User: The target is copper resistance protein C from Enterobacteriaceae: MVFGARQLTFLAVIASFTPSTVFAHAHLVSQTPAADVTVTPAPSKLTLSFSEGVEPGFSGVTLNGPQQQKPATGKVQLAAGNAKTLIVPLETVLTAGDWRVDWHVVSVDGHKTHGSYRFHVK

The starting binder is a nanobody: QVQLVESGGGLVQPGGSLRLSCAASGIISKHYSSGWYRQAPGKQRELVARSLSGGITMYADSVKGRFTISRDNDKSTVYLQMNSLKPEDTAVYYCNIIQYYGGYSGYRESWGQGTQVTVSS

Predicted structure:
Amino acid sequence: MVFGARQLTFLAVIASFTPSTVFAHAHLVSQTPAADVTVTPAPSKLTLSFSEGVEPGFSGVTLNGPQQQKPATGKVQLAAGNAKTLIVPLETVLTAGDWRVDWHVVSVDGHKTHGSYRFHVK
Amino acid sequence: QVQLVESGGGLVQPGGSLRLSCAASGIISKHYSSGWYRQAPGKQRELVARSLSGGITMYADSVKGRFTISRDNDKSTVYLQMNSLKPEDTAVYYCNIIQYYGGYSGYRESWGQGTQVTVSS
């Protein structure tokens, strides 16, 4: 019977880890406000959840709003007890209109990724 | 519970060097990132350098090429070698460690009390 040997060999290859794999890149999994939604009132913070743990110190966002507004954000921090989720406090009230979030993160393994999404404030 | 104690600060002339140490006591996870922050009077605390859990180091643009972060896991100590110091580097320097748990689904962050660095002619 070789069934267990093949299964164990496959699991051992996965478990005999290379901690630095290409799948260590952080991808945005979810956000609040969600992409392409309309919200009211304007949010006081952004939440960005990633597929991997992220380092807050070299991670961040740029906000781009109506009339070419680029308000500063508060200090990016990890959500309580969750190293995959960034909290971005907003220190100004976002005006009505379309907003683009340009994000960049460093995963705990040091890989850099970036992306963007949009939401609308009514 | 991890406690962090910085040392190695002091008064130095421009162009001089200092080596900061951050000694960690208590149980440290094998998977942690460490870093140095600084705060000048009247300014917000700013990131200087980090040594990531995977071993990669990253630096603020203002210190690249002059500062080097390193760690000695056997001594549970993080270092910041500061060369070519400028008056703009004057600040209280704080050590920070982030320990990761549960496959990075959890973490604990610790800060030191700070050590003063003064660069003055």

Where do they meet?

Expert: Numbering each chain sequentially, the site consists mostly of target loops, around G53 to F58, L78 to A83 and V106 to G110. Binder S33, R50, L52 and Y100 surround target E55. All structures and outcomes here are computed predictions, and real binding may differ.

User: Binder G54 in CDR2 grazes target V108, and S105 in CDR3 grazes target G81, N82 and A83. Does G54->K with S105->T sacrifice binding strength?

Expert: No, predicted strength improves, and this mutant becomes the template for further mutations. K54 forms a salt bridge with target D109, while T105 keeps only glancing contacts. The charge pair probably helps, though neither mutation is tested alone.

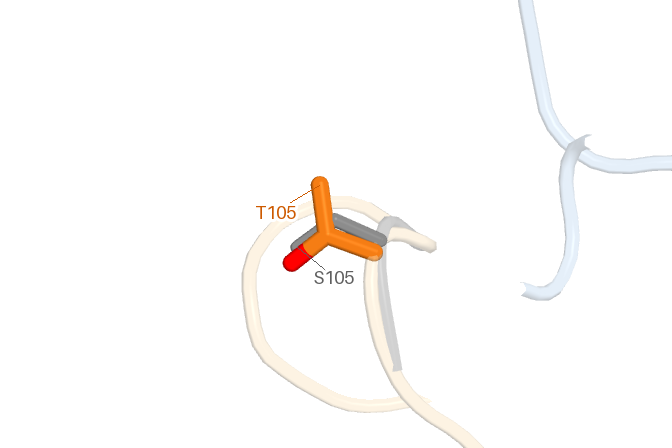
S105->T, with the old side chain gray and the new orange; target residues, blue in other close-ups, are too distant to appear. Only one of the repeated predictions is pictured each time, with dashes for its possible hydrogen bonds; the text follows the consensus of the predictions, so the two can differ.

User: Binder Y104 in CDR3 lies against target G53 and V108 and shares a backbone hydrogen bond with A83. Would Y104->N be preferred over the template?

Expert: Yes, it is predicted to bind better and is carried forward. N104 keeps V108 but leaves G53. Binder T105 takes over the A83 bond, Y100 settles against target E55, and R45's backbone bonds to target K75, while S53 loses its bond to target V108. The smaller side chain may let its neighbours sit closer.

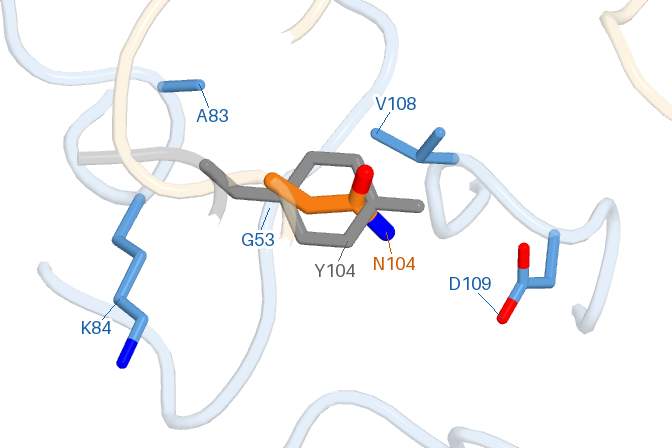
Y104->N with target G53, A83 and V108.

User: Binder K54 contacts target D109. Y100 in CDR3 hydrogen-bonds to target E55 and rests against it, A83 and V108. How would binding shift with K54->F and Y100->L?

Expert: It would likely weaken greatly. The nanobody has no reliable placement, so its contacts are unknown. Both mutations remove polar partners of acidic target residues, and either could matter.

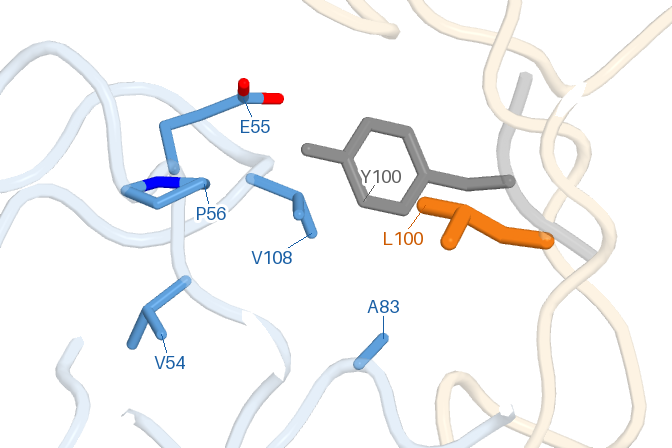
Y100->L with target E55, A83 and V108.

User: Binder I56 in CDR2 covers target G110. Does I56->G strengthen or weaken the complex?

Expert: It weakens the modelled complex sharply. G56 makes no lasting contact, and binder R45 loses its bond to target K75. Glycine probably leaves G110 uncovered and loosens CDR2.

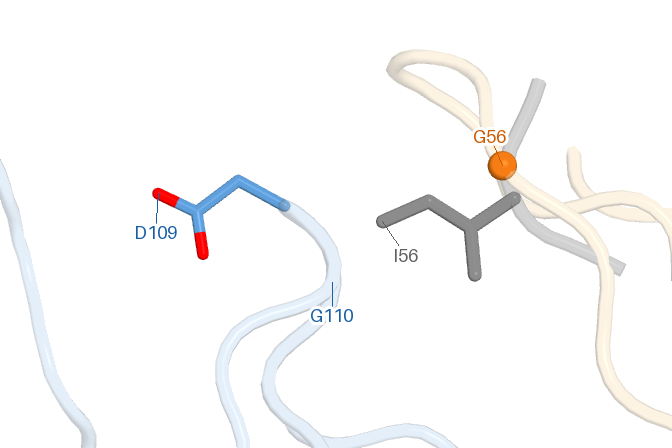
I56->G with target D109 and G110.

User: Binder N104 touches target V108. Does N104->Q sacrifice binding strength?

Expert: Yes, a great deal of predicted strength. Q104 keeps V108 and hydrogen-bonds to the backbone of target G53, and binder S53 regains its V108 bond. But binder Y100 no longer packs against target E55, and T105 loses its hold on target A83 and K84. The longer amide seems to gain contacts at its neighbours' expense.

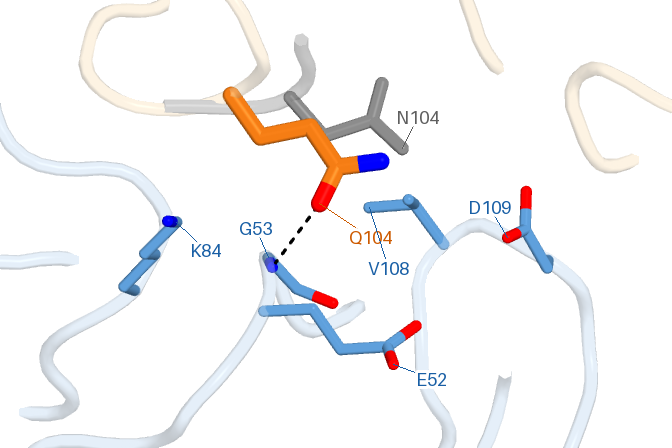
N104->Q with target G53, K84 and V108.

User: At that same contact with target V108, would N104->V be preferred over the template?

Expert: No, the template is expected to bind far better. V104 leans on target G53 instead, and binder Y100 and T105 suffer the same losses. Tyrosine, glutamine and valine all engage G53, which may hold the loop in a poorer position.

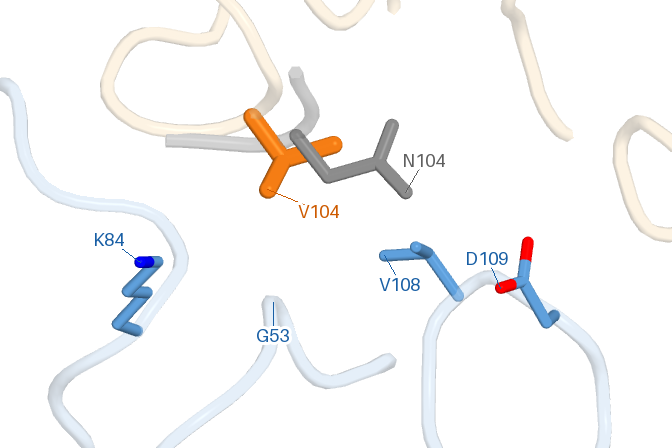
N104->V with target G53, K84 and V108.

User: Binder R50 in CDR2 forms a salt bridge with target E55 and lies against F58, while I98 in CDR3 meets target P56. How would binding shift with R50->Y and I98->V?

Expert: It would likely weaken severely, and no dependable arrangement emerges. Losing the positive charge beside E55 is a plausible cause, but shortening I98 may contribute.

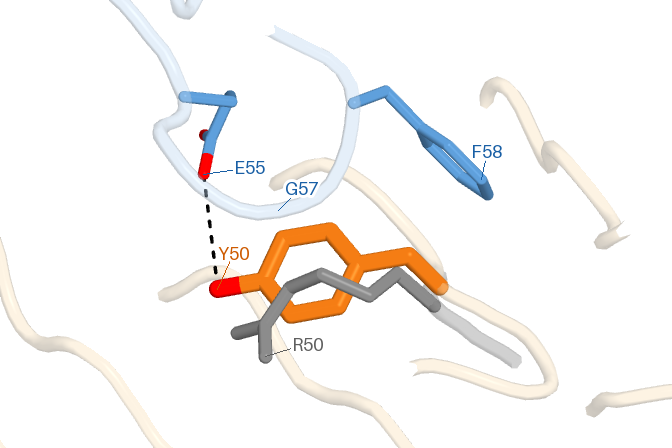
R50->Y with target E55, G57 and F58.

User: Binder L52 in CDR2 flanks target E55. Y107 in CDR3 hydrogen-bonds to the target backbone at L78 and A79 and covers L78 and G81 to A83. Does L52->Q with Y107->I strengthen or weaken the complex?

Expert: It is predicted to weaken it greatly, leaving the pose uncertain. Isoleucine lacks tyrosine's ring and hydroxyl, and glutamine makes a nonpolar contact polar. Either could be responsible.

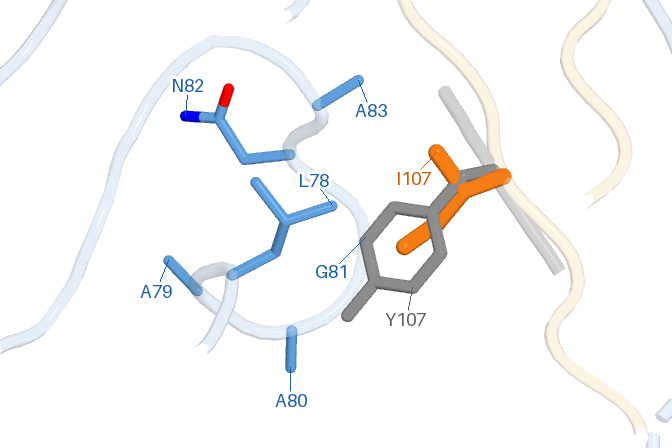
Y107->I with target L78 to A83.

User: Does Y100->L alone, replacing the binder's tyrosine against target E55, A83 and V108, sacrifice binding strength?

Expert: Yes, predicted strength falls steeply, and the nanobody cannot be reliably placed even with K54 intact. Leucine cannot hydrogen-bond to E55 and probably fills the ring's space poorly.

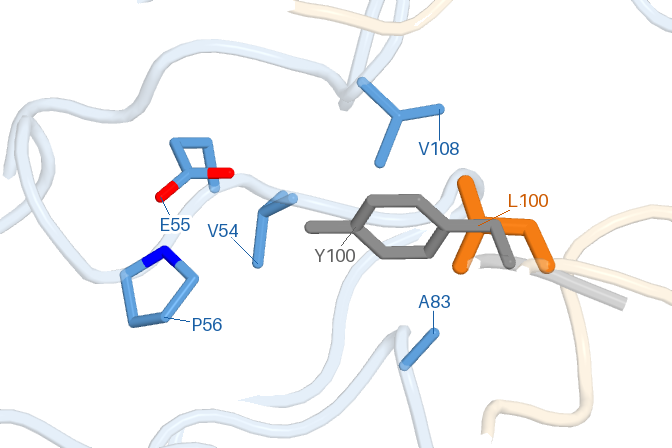
Y100->L with target E55, P56, A83 and V108.

User: Binder L52 rests on target E55, and its neighbour S53 brushes target V108. Would L52->I with S53->N be preferred over the template?

Expert: No, the template is predicted to bind better. I52 still meets E55, N53 only skims target V108 and D109, and binder K54 stops packing against D109. That loss may explain the decline.

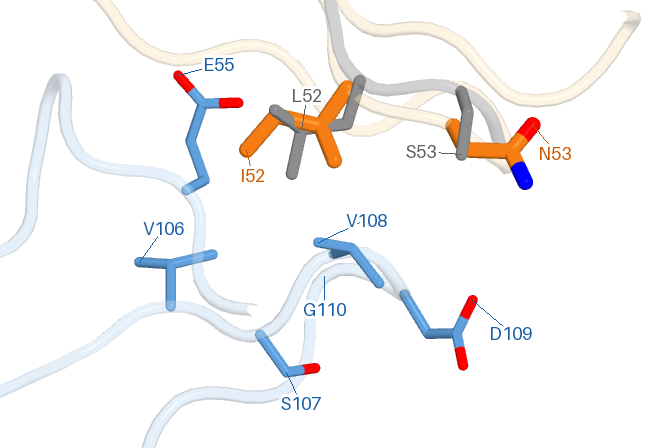
L52->I and S53->N with target E55, V108 and D109.

User: Binder S53 hardly reaches target V108, and G106 in CDR3 skims target G81 and A83. How would binding shift with S53->I and G106->E?

Expert: It would probably strengthen, and both mutations join the template. I53 sits against V108, while E106 stays peripheral. Pairing isoleucine with nonpolar valine is the likelier reason, although the mutations are not separated.

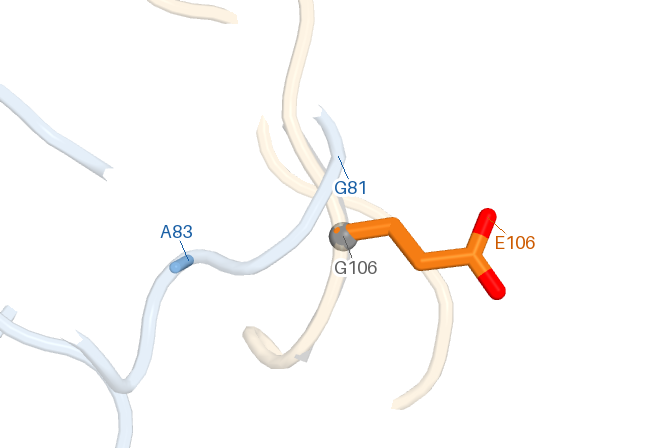
G106->E with target G81 and A83.

User: Binder S33 in CDR1 and Y100 both hydrogen-bond to target E55. Does S33->P with Y100->N strengthen or weaken the complex?

Expert: It weakens it greatly in the prediction, with no trustworthy pose. Removing both hydroxyls and the ring probably dismantles the pocket for E55, and proline may also distort the backbone.

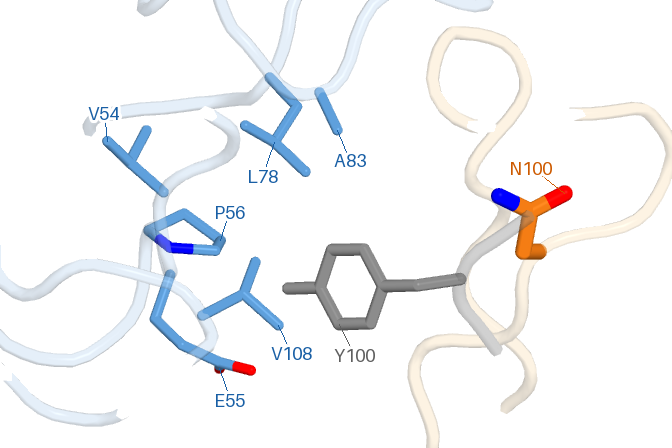
Y100->N, overlaid on the template's pose, with target E55, A83 and V108.

User: Binder R50 pairs with the charge of target E55, and Y100 donates a hydrogen bond to it. Does R50->K with Y100->F sacrifice binding strength?

Expert: Yes, the expected loss is large. K50 keeps the salt bridge and the contact with target F58. F100 keeps target A83 and V108 but loses E55. That points to the missing hydroxyl, though lysine may also substitute poorly for arginine.

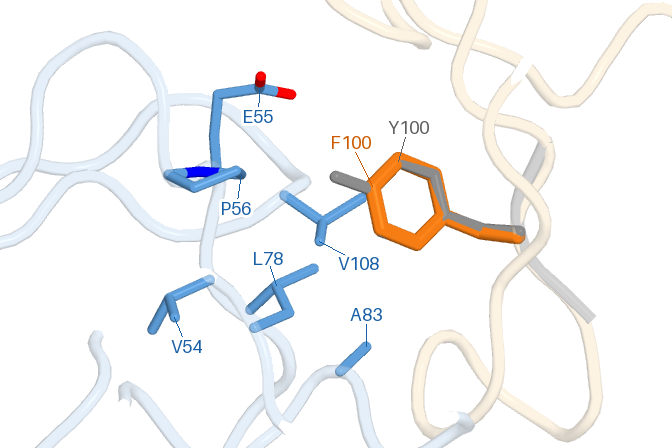
Y100->F with target E55, A83 and V108.

User: Binder I56 covers target G110, and Y107 lies along the target loop from L78 to A83. Would I56->H with Y107->M be preferred over the template?

Expert: No, the template has the better modelled binding. H56 scarcely reaches G110, and binder K54 loses its salt bridge to target D109. M107 keeps much of the packing and gains a backbone bond to target G81, but loses the bonds to L78 and A79. Both mutations may contribute.

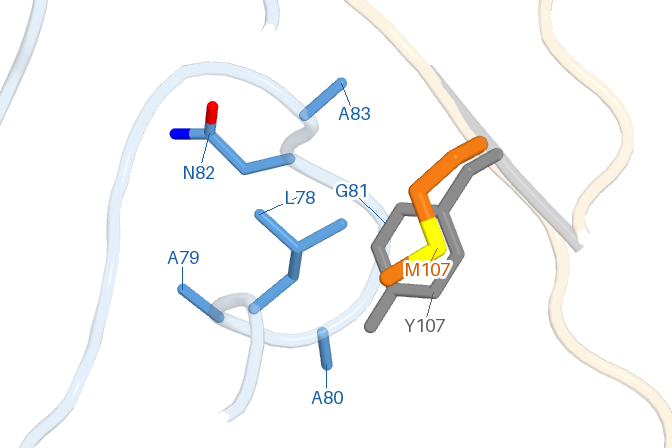
Y107->M with target L78 to A83.

User: Binder S33 hydrogen-bonds to target E55, and L52 presses against it. How would binding shift with S33->G and L52->E?

Expert: It would likely weaken drastically, and the binder's position becomes unclear. Glycine removes a donor, and the new glutamate may repel E55.

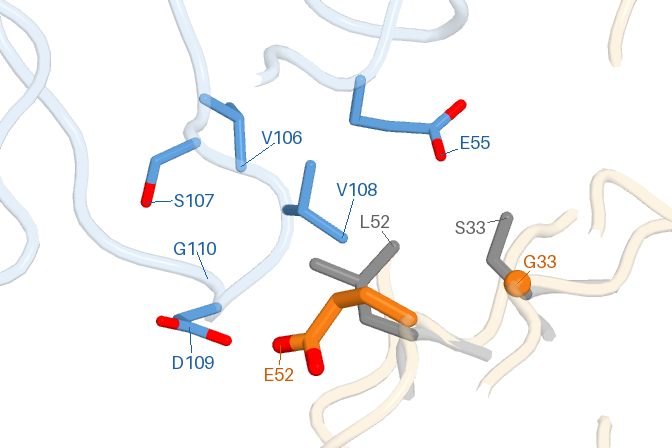
S33->G and L52->E with target E55 and V106 to G110.

User: With binder S33 bonded to target E55 and N104 against target V108, does S33->N with N104->P strengthen or weaken the complex?

Expert: It weakens the predicted complex greatly. N33 bonds to E55 and the V108 backbone, but P104 makes only faint contacts, and binder Y100 loses both its bond and its packing with E55. Asparagine may crowd out Y100, or proline may reshape CDR3.

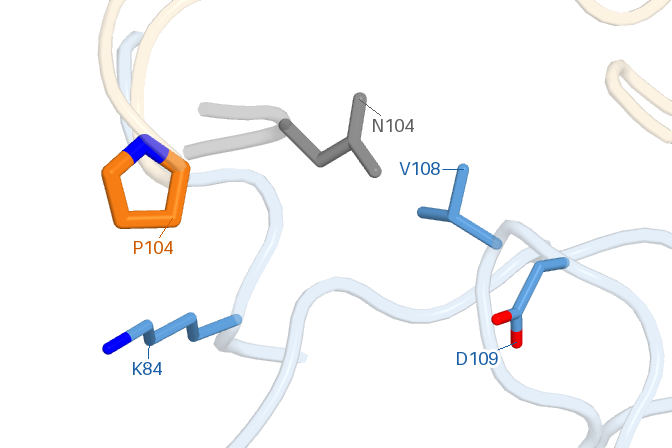
N104->P with target K84, V108 and D109.

User: Which design comes out best?

Expert: The one carrying S53->I, G54->K, Y104->N, S105->T and G106->E. Its interface is confidently modelled, and it is predicted to bind far better than the start: QVQLVESGGGLVQPGGSLRLSCAASGIISKHYSSGWYRQAPGKQRELVARSLIKGITMYADSVKGRFTISRDNDKSTVYLQMNSLKPEDTAVYYCNIIQYYGGNTEYRESWGQGTQVTVSS

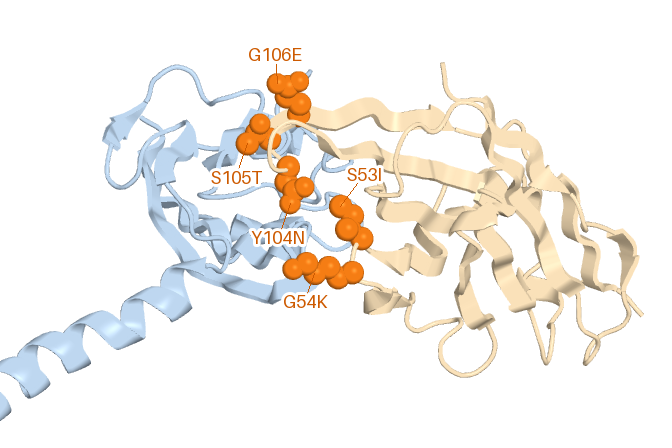
The final complex, with the target pale blue, the binder pale orange and the mutated side chains as orange spheres.

User: What does this target want from a binder?

Expert: The predictions favor surrounding target E55 with hydroxyls from binder S33 and Y100, a positive R50 and a nonpolar L52. Of these, only Y100 is tested alone. Along target V108, D109 and G110, they favor hydrophobic I53, positive K54 and hydrophobic I56 on the binder. In CDR3 they favor compact N104, with T105 against target A83 and K84, and Y107 bonding to the target backbone. Nonpolar binder L47, M58 and I98 cover target P56 to F58, though their individual importance is untested.

They disfavor leucine at binder position 100, glycine at 56, and glutamine or valine at 104. They also argue against disturbing the partners of target E55, even with conservative substitutions.